Interviewer: The target is a Methylobacterium CdiI immunity protein domain-containing protein: MKPSPEFEKFGIRFIQDLDTVASNDEEIYNFVLKHFLGEERVRLRDFIDHALREASDSELLQLWGSVDADIYFPTAADLRAMLTGARDRL

How does this starting nanobody sit on it? QVQLVETGGGLVQAGGSLRLSCATSGFFFIFSTGGWYRQAPGKERELVASITSGGTPNYADSVKGRFTISRDNAKNTISLEMNSLKPDDTAVYYCNIELFTKRGRENWGQGTQVTVSS

Computed backbone of the complex, before any changes:
Amino acid sequence: MKPSPEFEKFGIRFIQDLDTVASNDEEIYNFVLKHFLGEERVRLRDFIDHALREASDSELLQLWGSVDADIYFPTAADLRAMLTGARDRL
Amino acid sequence: QVQLVETGGGLVQAGGSLRLSCATSGFFFIFSTGGWYRQAPGKERELVASITSGGTPNYADSVKGRFTISRDNAKNTISLEMNSLKPDDTAVYYCNIELFTKRGRENWGQGTQVTVSS
């Protein structure tokens, strides 16, 4: 599964020092999602929902490995939890 | 920055129990490992127990079967239940959070003293 442009843009928000710009999970999601407005927001939500439905665990980890994020996820379950949280806020 | 505060230390008789708690300022984001370390006088700081965001614990051999680590992501706490305490468990106990980033990121508390008398 190839990342959409919106998903690539989303991945870049996961910066090395994320804990210096946010103090809890809600502030993390606000930081990573704040630039997704209008049609970009809809396209990101739809891509994440599609990935959660269709990707295998290994495909999902490969998808995340393909974006330029500074945060990694040790298991597919951890990644699915993050993506679910993001989708639910979009 | 994440702030970490340990509580629950104190003086206890050998064979007794203590429960340590680590309150965090809100960063149990799903890709962190929480841990408890200890440092006795004149010794290096050593891992006691760690726990992944998914709840998988790991223990030093010296504490297996006696200590239990847990985390509550909703309350942003990491706890260490210590049973069957021995004088050799006497140390300052430190809470730690490591974030899974490319360069690594660790946050440490100030420590809480545990003293086990014979």
């Amino acid at each position: 599964m190839k990342p959409s442009p919106e998903f690539e843009k989303f991945g870049i928000r996961f910066i090395q020092d994320l804990d210096t710009v946010a103090s809890n999970d809600e502030e993390i999601y606000n930081f990573v999602l704040k630039h997704f407005l209008g049609e970009e927001r809809v396209r990101l939500r739809d891509f994440i929902d599609h990935a959660l439905r269709e990707a295998s665990d290994s495909e999902l980890l490969q998808l995340w490995g393909s974006v330029d994020a500074d945060i990694y996820f040790p298991t597919a379950a951890d990644l699915r939890a993050m993506l679910t949280g993001a989708r639910d806020r979009l | 920055q994440v702030q970490l505060v340990e509580t629950g230390g104190g003086l206890v008789q050998a064979g007794g129990s203590l429960r340590l708690s680590c309150a965090t300022s809100g960063f149990f984001f799903i890709f962190s490992t929480g841990g408890w370390y200890r440092q006795a006088p004149g010794k290096e700081r050593e891992l006691v127990a760690s726990i992944t965001s998914g709840g998988t614990p790991n223990y030093a051999d010296s504490v297996k079967g006696r200590f239990t680590i847990s985390r509550d992501n909703a309350k942003n706490t990491i706890s260490l239940e210590m049973n069957s305490l021995k004088p050799d468990d006497t140390a300052v106990y430190y809470c730690n959070i490591e974030l899974f980033t490319k360069r690594g990121r660790e946050n440490w508390g100030q420590g809480t003293q545990v003293t086990v008398s014979s």

Designer: Its CDR1 packs against target Asp19, Ile28, Phe73 and Met82, and CDR2 hydrogen-bonds to Asp78. CDR3 pairs backbones with target Asp70 and Tyr72, and reaches Gln16, Asp17 and Asp19. All structures and binding effects here are computed, not measured. Numbering is sequential along each chain; substituted residues are the binder's, their contact partners the target's.

Interviewer: Phe29 packs on Ile28; Lys102 holds Gln16 and salt-bridges Asp70. Is complex formation favoured by p.Phe29Leu with p.Lys102Ser?

Designer: It's predicted to be unaffected, so the start remains the incumbent, our running best. The pose shifts: Leu29's backbone bonds to Asp25, Ser102 grazes Gln16, and new packing by binder Phe28 may compensate.

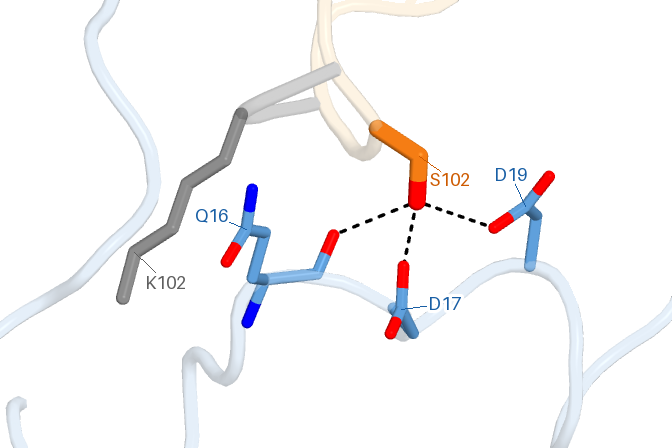
p.Lys102Ser near target Gln16, Asp17 and Asp19, old binder overlaid on the new pose, with old side chain gray, new orange and target blue. Only one of the repeated predictions is pictured each time, with dashes for its possible hydrogen bonds; the text follows the consensus of the predictions, so the two can differ.

Interviewer: Phe100, in CDR3, pairs backbones with Tyr72 and packs on it and Pro74. Is p.Phe100Asn beneficial, detrimental or neutral?

Designer: Beneficial, as modelled, and it becomes the incumbent. Asparagine keeps those contacts, so the ring seems dispensable, though they don't explain the gain.

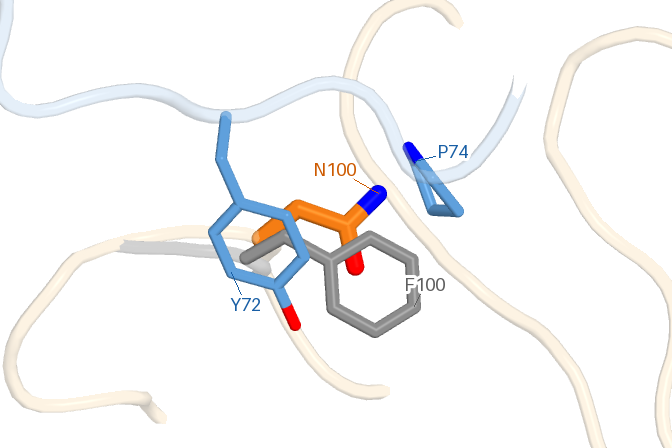
p.Phe100Asn beside target Tyr72 and Pro74.

Interviewer: Phe28 now covers Asp19, Ala22 to Asn24, and Ile28; Gly54's backbone bonds to Asp78. Better or worse after p.Phe28Ser with p.Gly54Ala?

Designer: Binding should be similar; the incumbent stays. Ser28 makes only glancing contact, while Ala54 adds packing on Ala77 and Asp78, possibly offsetting that.

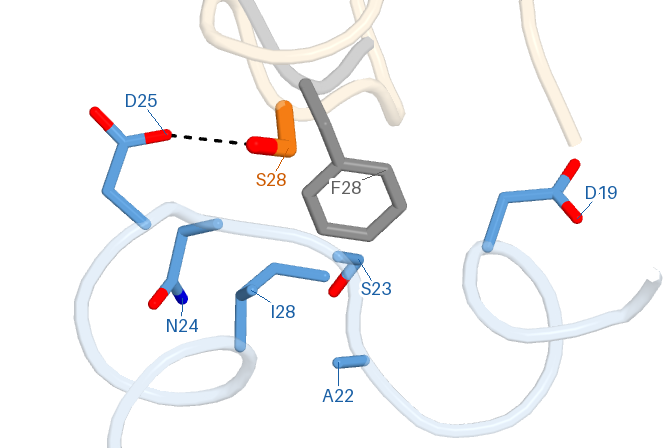
p.Phe28Ser near target Asp19, Ala22 and Ile28.

Interviewer: Neighbouring Ile30 packs on Asp25, Ile28, Tyr29 and Met82. How is binding affected by p.Phe28Trp with p.Ile30Ser?

Designer: Negatively, in the prediction. Trp28 touches just Leu18 and Ile28, and Ser30 trades its packing for a hydrogen bond to Asp25. Lost nonpolar cover may be the cost.

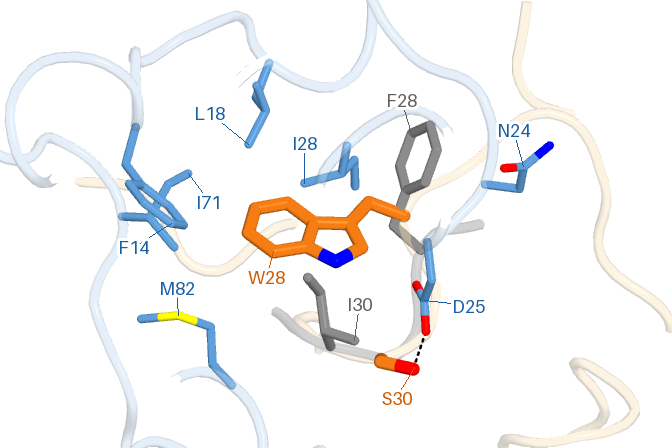
p.Phe28Trp and p.Ile30Ser near target Leu18, Asp25 and Ile28.

Interviewer: Ser53 hydrogen-bonds to Asp78; Arg105 salt-bridges Asp17 and Asp19. Does p.Ser53Lys with p.Arg105Ala improve binding, or is it a liability?

Designer: A predicted liability. Both new residues barely reach the target, so either lost polar anchor could matter.

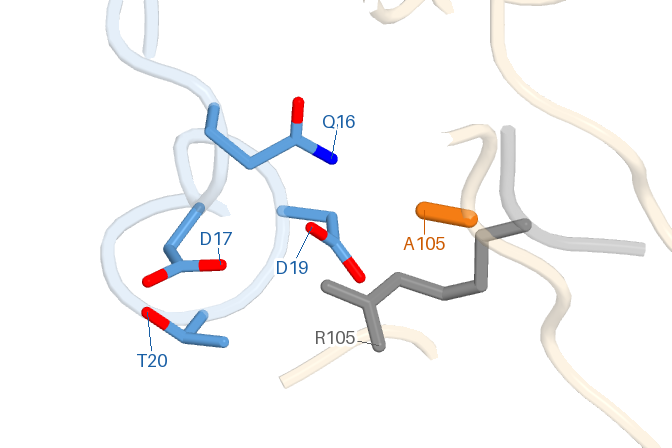
p.Arg105Ala near target Asp17 and Asp19.

Interviewer: Does p.Arg105His alone, at that same acidic pair, damage binding?

Designer: It does; predicted binding suffers. Shorter and mostly uncharged, histidine forms neither salt bridge, and binder Arg103 loses its own to Asp17. This patch seems to want a long, positive side chain.

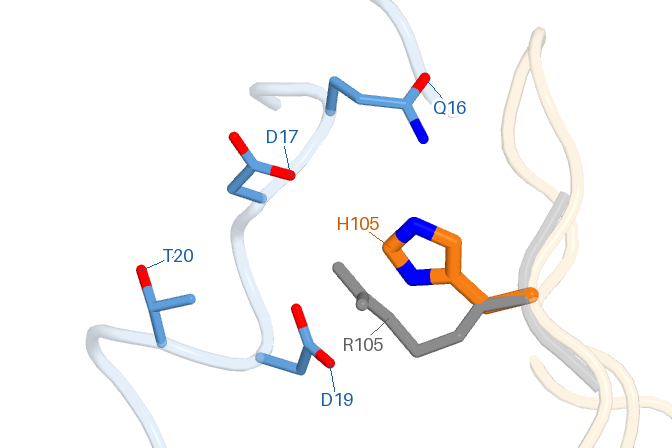
p.Arg105His near target Asp17 and Asp19.

Interviewer: Thr52 packs on Pro74 and, like Ser53, hydrogen-bonds to Asp78. Is complex formation favoured by p.Thr52Tyr with p.Ser53Arg?

Designer: Disfavoured, the prediction says. Tyr52 still packs and Arg53 salt-bridges Asp25, but CDR2 loses its hydrogen bonds to Asp78. Small residues probably fit there more closely.

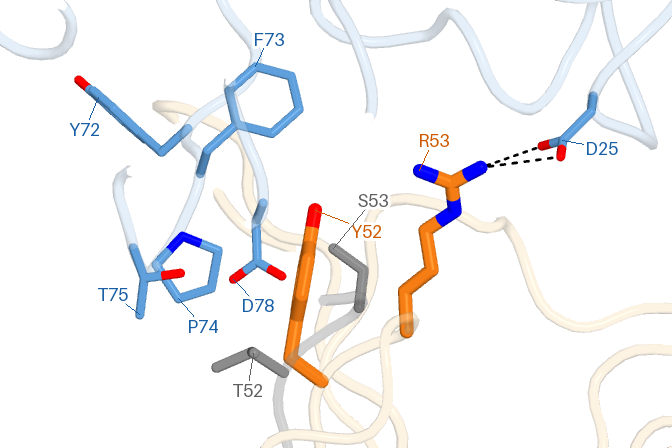
p.Thr52Tyr and p.Ser53Arg near target Asp25, Pro74 and Asp78.

Interviewer: Phe31 rests on Leu18, Ile28 and Ile71; Lys102 still holds Gln16 and Asp70. What label fits p.Phe31Val with p.Lys102Gln?

Designer: Neutral, as computed, so it isn't kept. Valine retains that packing, while Gln102 only brushes Asp70 and Tyr72. Neither the ring nor the charge looks essential.

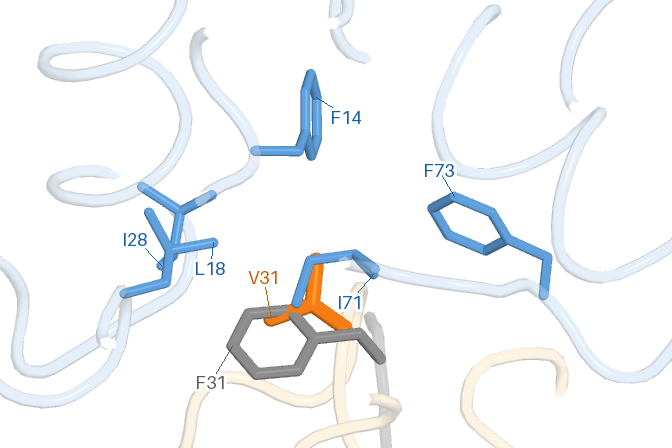
p.Phe31Val among target Leu18, Ile28 and Ile71.

Interviewer: Leu99, in CDR3, packs on Asp19. Better or worse after p.Leu99Asn?

Designer: Worse, going by the model. Asn99 hydrogen-bonds to Asp19, but binder Lys102, Arg103 and Arg105 each lose a contact. Nonpolar bulk may support this loop better.

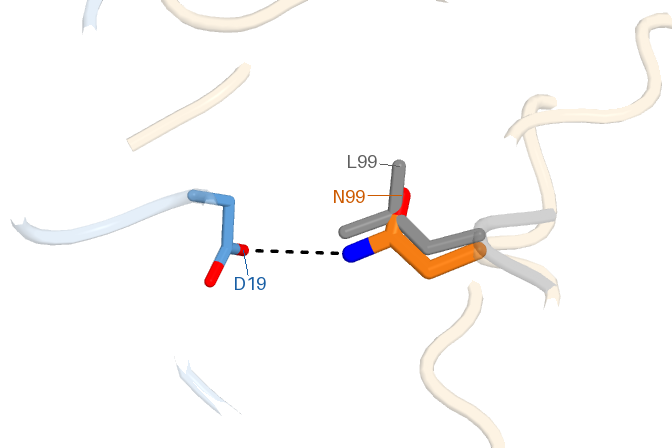
p.Leu99Asn beside target Asp19.

Interviewer: Phe29's backbone now bonds to Asp25. How is binding affected by p.Phe29Pro together with p.Leu99Phe, over Asp19?

Designer: Very positively, as predicted; this mutant is the new incumbent. Phe99 packs on Asp19, Pro29 hardly touches the target, and binder Phe27 gains Ala22. Proline may stiffen CDR1, or the ring may fill space better; neither is isolated.

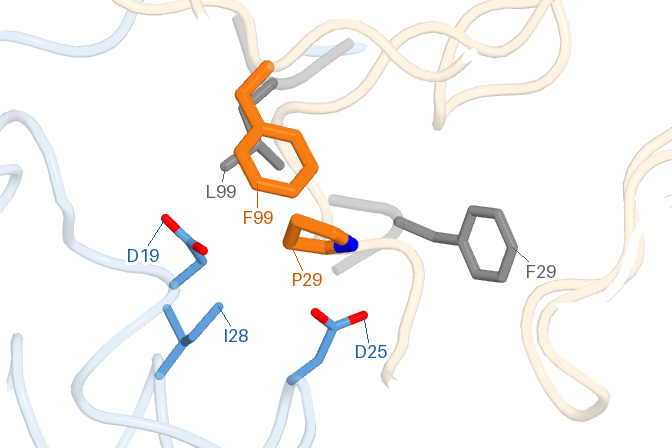
p.Phe29Pro and p.Leu99Phe near target Asp19, Asp25 and Ile28.

Interviewer: Arg103 packs on Gln16 and bonds to it through the backbone. Is p.Arg103Thr an improvement or a liability?

Designer: A liability in the model. Threonine keeps both contacts and adds a hydrogen bond, so local contacts don't explain it. Losing positive charge near an acidic surface might.

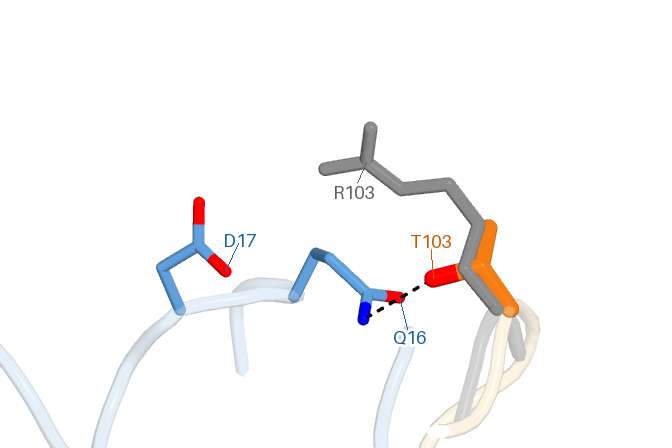
p.Arg103Thr near target Gln16 and Asp17.

Interviewer: Thr101 hydrogen-bonds to Gln16 and packs on it. Does p.Thr101Ser damage binding?

Designer: Yes, predicted binding suffers badly. Serine still packs but loses the bond, and binder Asn100 leaves Pro74. Threonine's methyl may hold the hydroxyl and loop in position.

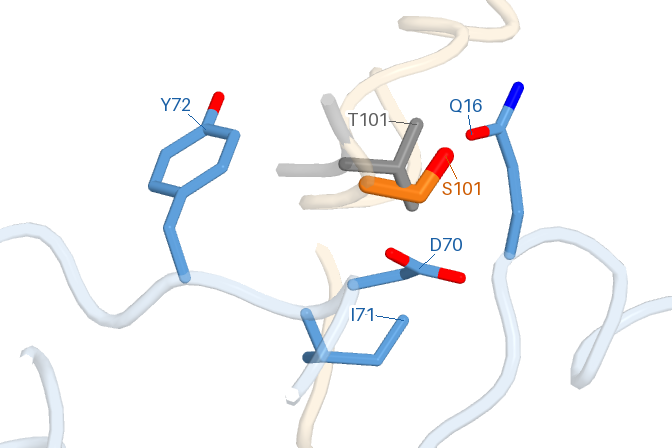
p.Thr101Ser near target Gln16 and Ile71.

Interviewer: Phe31 now touches Leu18, Asp19, Ile28 and Ile71; Gly54's backbone holds Asp78. Is complex formation favoured by p.Phe31Asn with p.Gly54Ala?

Designer: Favoured in the prediction, making it the incumbent. Asn31 keeps only Ile71, Ala54 adds packing on Ala77 and Asp78, and binder Phe27 and Pro29 settle onto Asp19. Either substitution could be responsible.

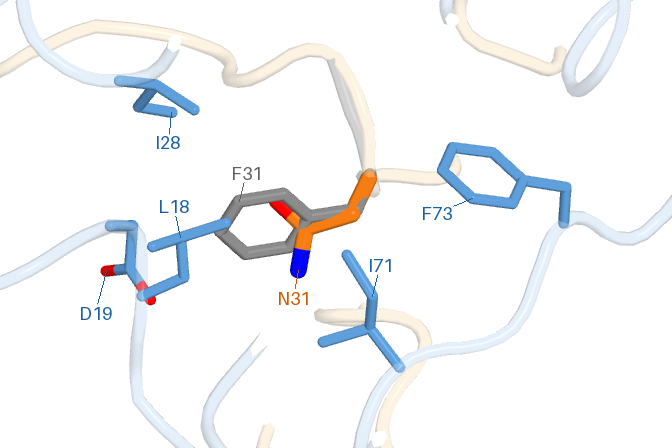
p.Phe31Asn near target Leu18, Ile28 and Ile71.

Interviewer: Phe28 now has no steady target contact. Which label for p.Phe28Ser alone?

Designer: Strongly detrimental, as modelled. Ser28 bonds to Asp25 and packs on Asn24 and Ile28, but binder Phe27 loses its packing on Asp19, Ala22 and Ser23. Phe28 may now shape the loop, a role the earlier neutral pairing didn't reveal.

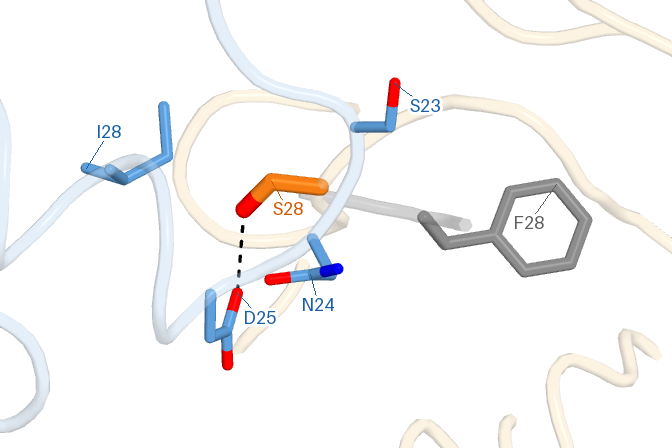
p.Phe28Ser near target Asn24, Asp25 and Ile28, old binder overlaid on the new pose.

Interviewer: Lys102 bonds to the backbones of Ala69 and Asp70; Arg103 holds Gln16. Better or worse after p.Lys102Arg with p.Arg103Thr?

Designer: Expected to be far worse. Arg102 salt-bridges Asp68 and Asp70 but drops the Ala69 bond; Thr103 again bonds to Gln16. The contacts don't account for so large a fall, though Thr103 was already unfavourable alone.

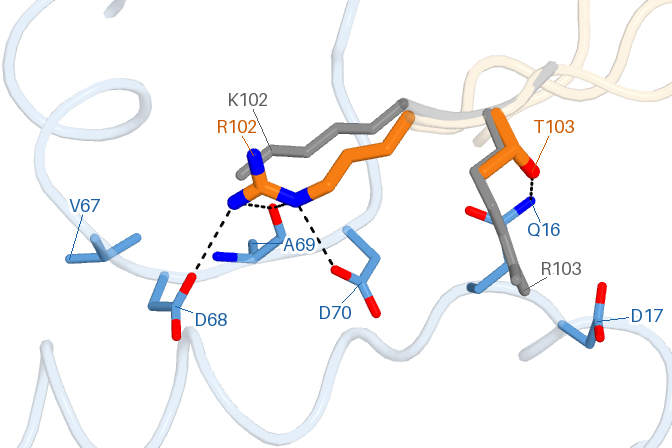
p.Lys102Arg and p.Arg103Thr near target Gln16, Asp68 and Asp70.

Interviewer: Phe27 spans Asp19, Ala22 through Asp25, and Ile28; Thr33 grazes Pro74. How is binding affected by p.Phe27Tyr with p.Thr33Ile?

Designer: Very negatively, by prediction, and the mutant can't be placed reliably. Its contacts are therefore unknown, and I can't blame either substitution.

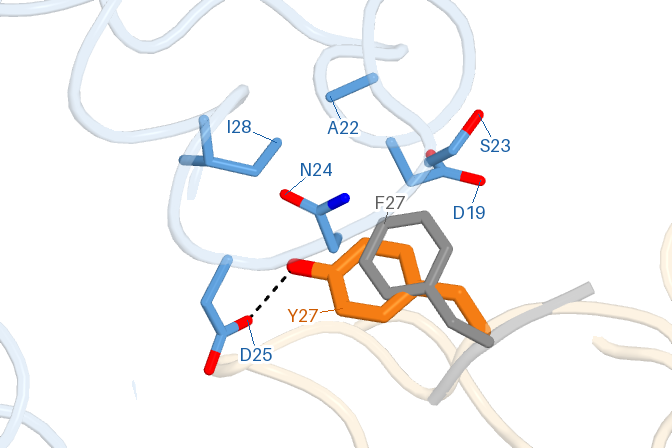
p.Phe27Tyr near target Asp19, Ala22 and Ile28.

Interviewer: Thr101 bonds to Gln16 and now also packs on Ile71. Does p.Thr101Leu help, or is it a liability?

Designer: A severe predicted liability. Leucine packs on Gln16 but loses the bond and Ile71, and binder Phe27 loses contacts too. The site apparently needs threonine's compact shape and hydroxyl.

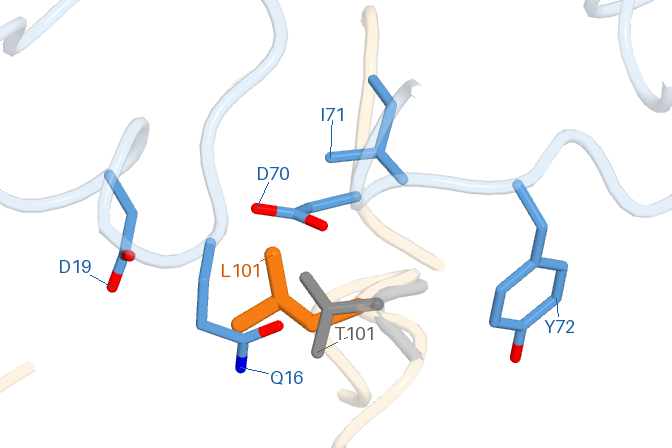
p.Thr101Leu near target Gln16 and Ile71.

Interviewer: Does p.Phe28Ser with p.Thr101Ser, changing the contact-free ring and that Gln16 partner, damage binding?

Designer: Heavily, in the model. Ser28 again bonds to Asp25 as binder Phe27 loses packing. Ser101 keeps the Gln16 bond but packs on nothing. Both substitutions also fared badly alone.

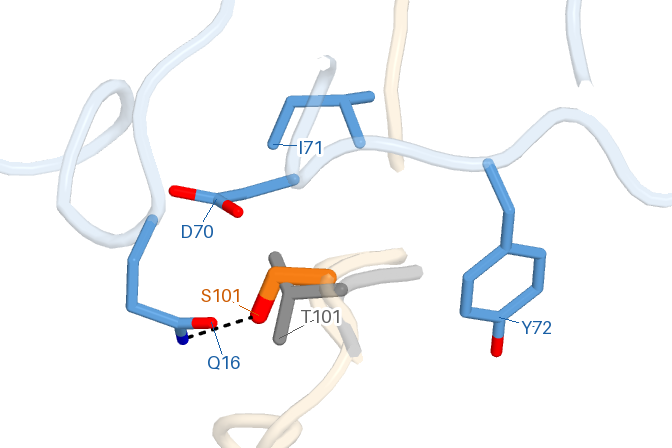
p.Thr101Ser near target Gln16 and Ile71.

Interviewer: Is complex formation favoured by p.Phe28Ser with p.Arg103Thr, where arginine holds Gln16?

Designer: It's predicted to be strongly disfavoured. Thr103 contacts Gln16 without the backbone bond, and Ser28 bonds to Asp25. Binder Phe27 sheds the same packing, again suggesting a rearranged CDR1.

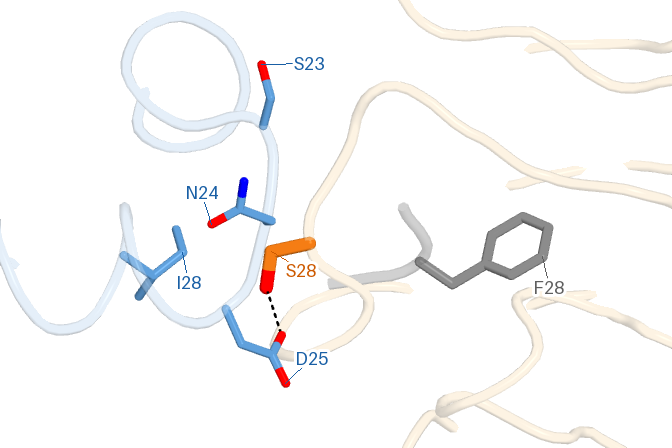
p.Phe28Ser near target Asn24, Asp25 and Ile28, old binder overlaid on the new pose.

Interviewer: Which design is best overall?

Designer: The incumbent, carrying p.Phe29Pro, p.Phe31Asn, p.Gly54Ala, p.Leu99Phe and p.Phe100Asn. It has a confidently modelled interface and is predicted to bind far better than the start: QVQLVETGGGLVQAGGSLRLSCATSGFFPINSTGGWYRQAPGKERELVASITSAGTPNYADSVKGRFTISRDNAKNTISLEMNSLKPDDTAVYYCNIEFNTKRGRENWGQGTQVTVSS

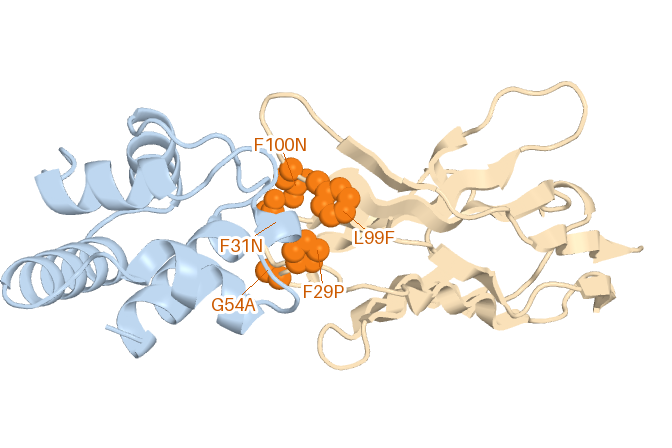
The final complex, target pale blue and binder pale orange, with changed side chains as orange spheres.

Interviewer: What does this target want from a binder?

Designer: In CDR3, the predictions favour nonpolar bulk at 99 over target Asp19, Asn100 pairing backbones with Tyr72, threonine specifically at 101 against Gln16, and arginines at 103 and 105 by Gln16, Asp17 and Asp19. In CDR1, they favour Phe27 spread from target Asp19 to Ile28, apparently supported by binder Phe28 and Pro29, with Ile30 on Met82. CDR2 seems to need small residues at 52 to 54 that hydrogen-bond to target Asp78. Binder position 31 looks more forgiving.

They argue against crowding CDR2, removing those arginines, trading packing for a lone hydrogen bond, or discarding a ring just because it doesn't touch the target.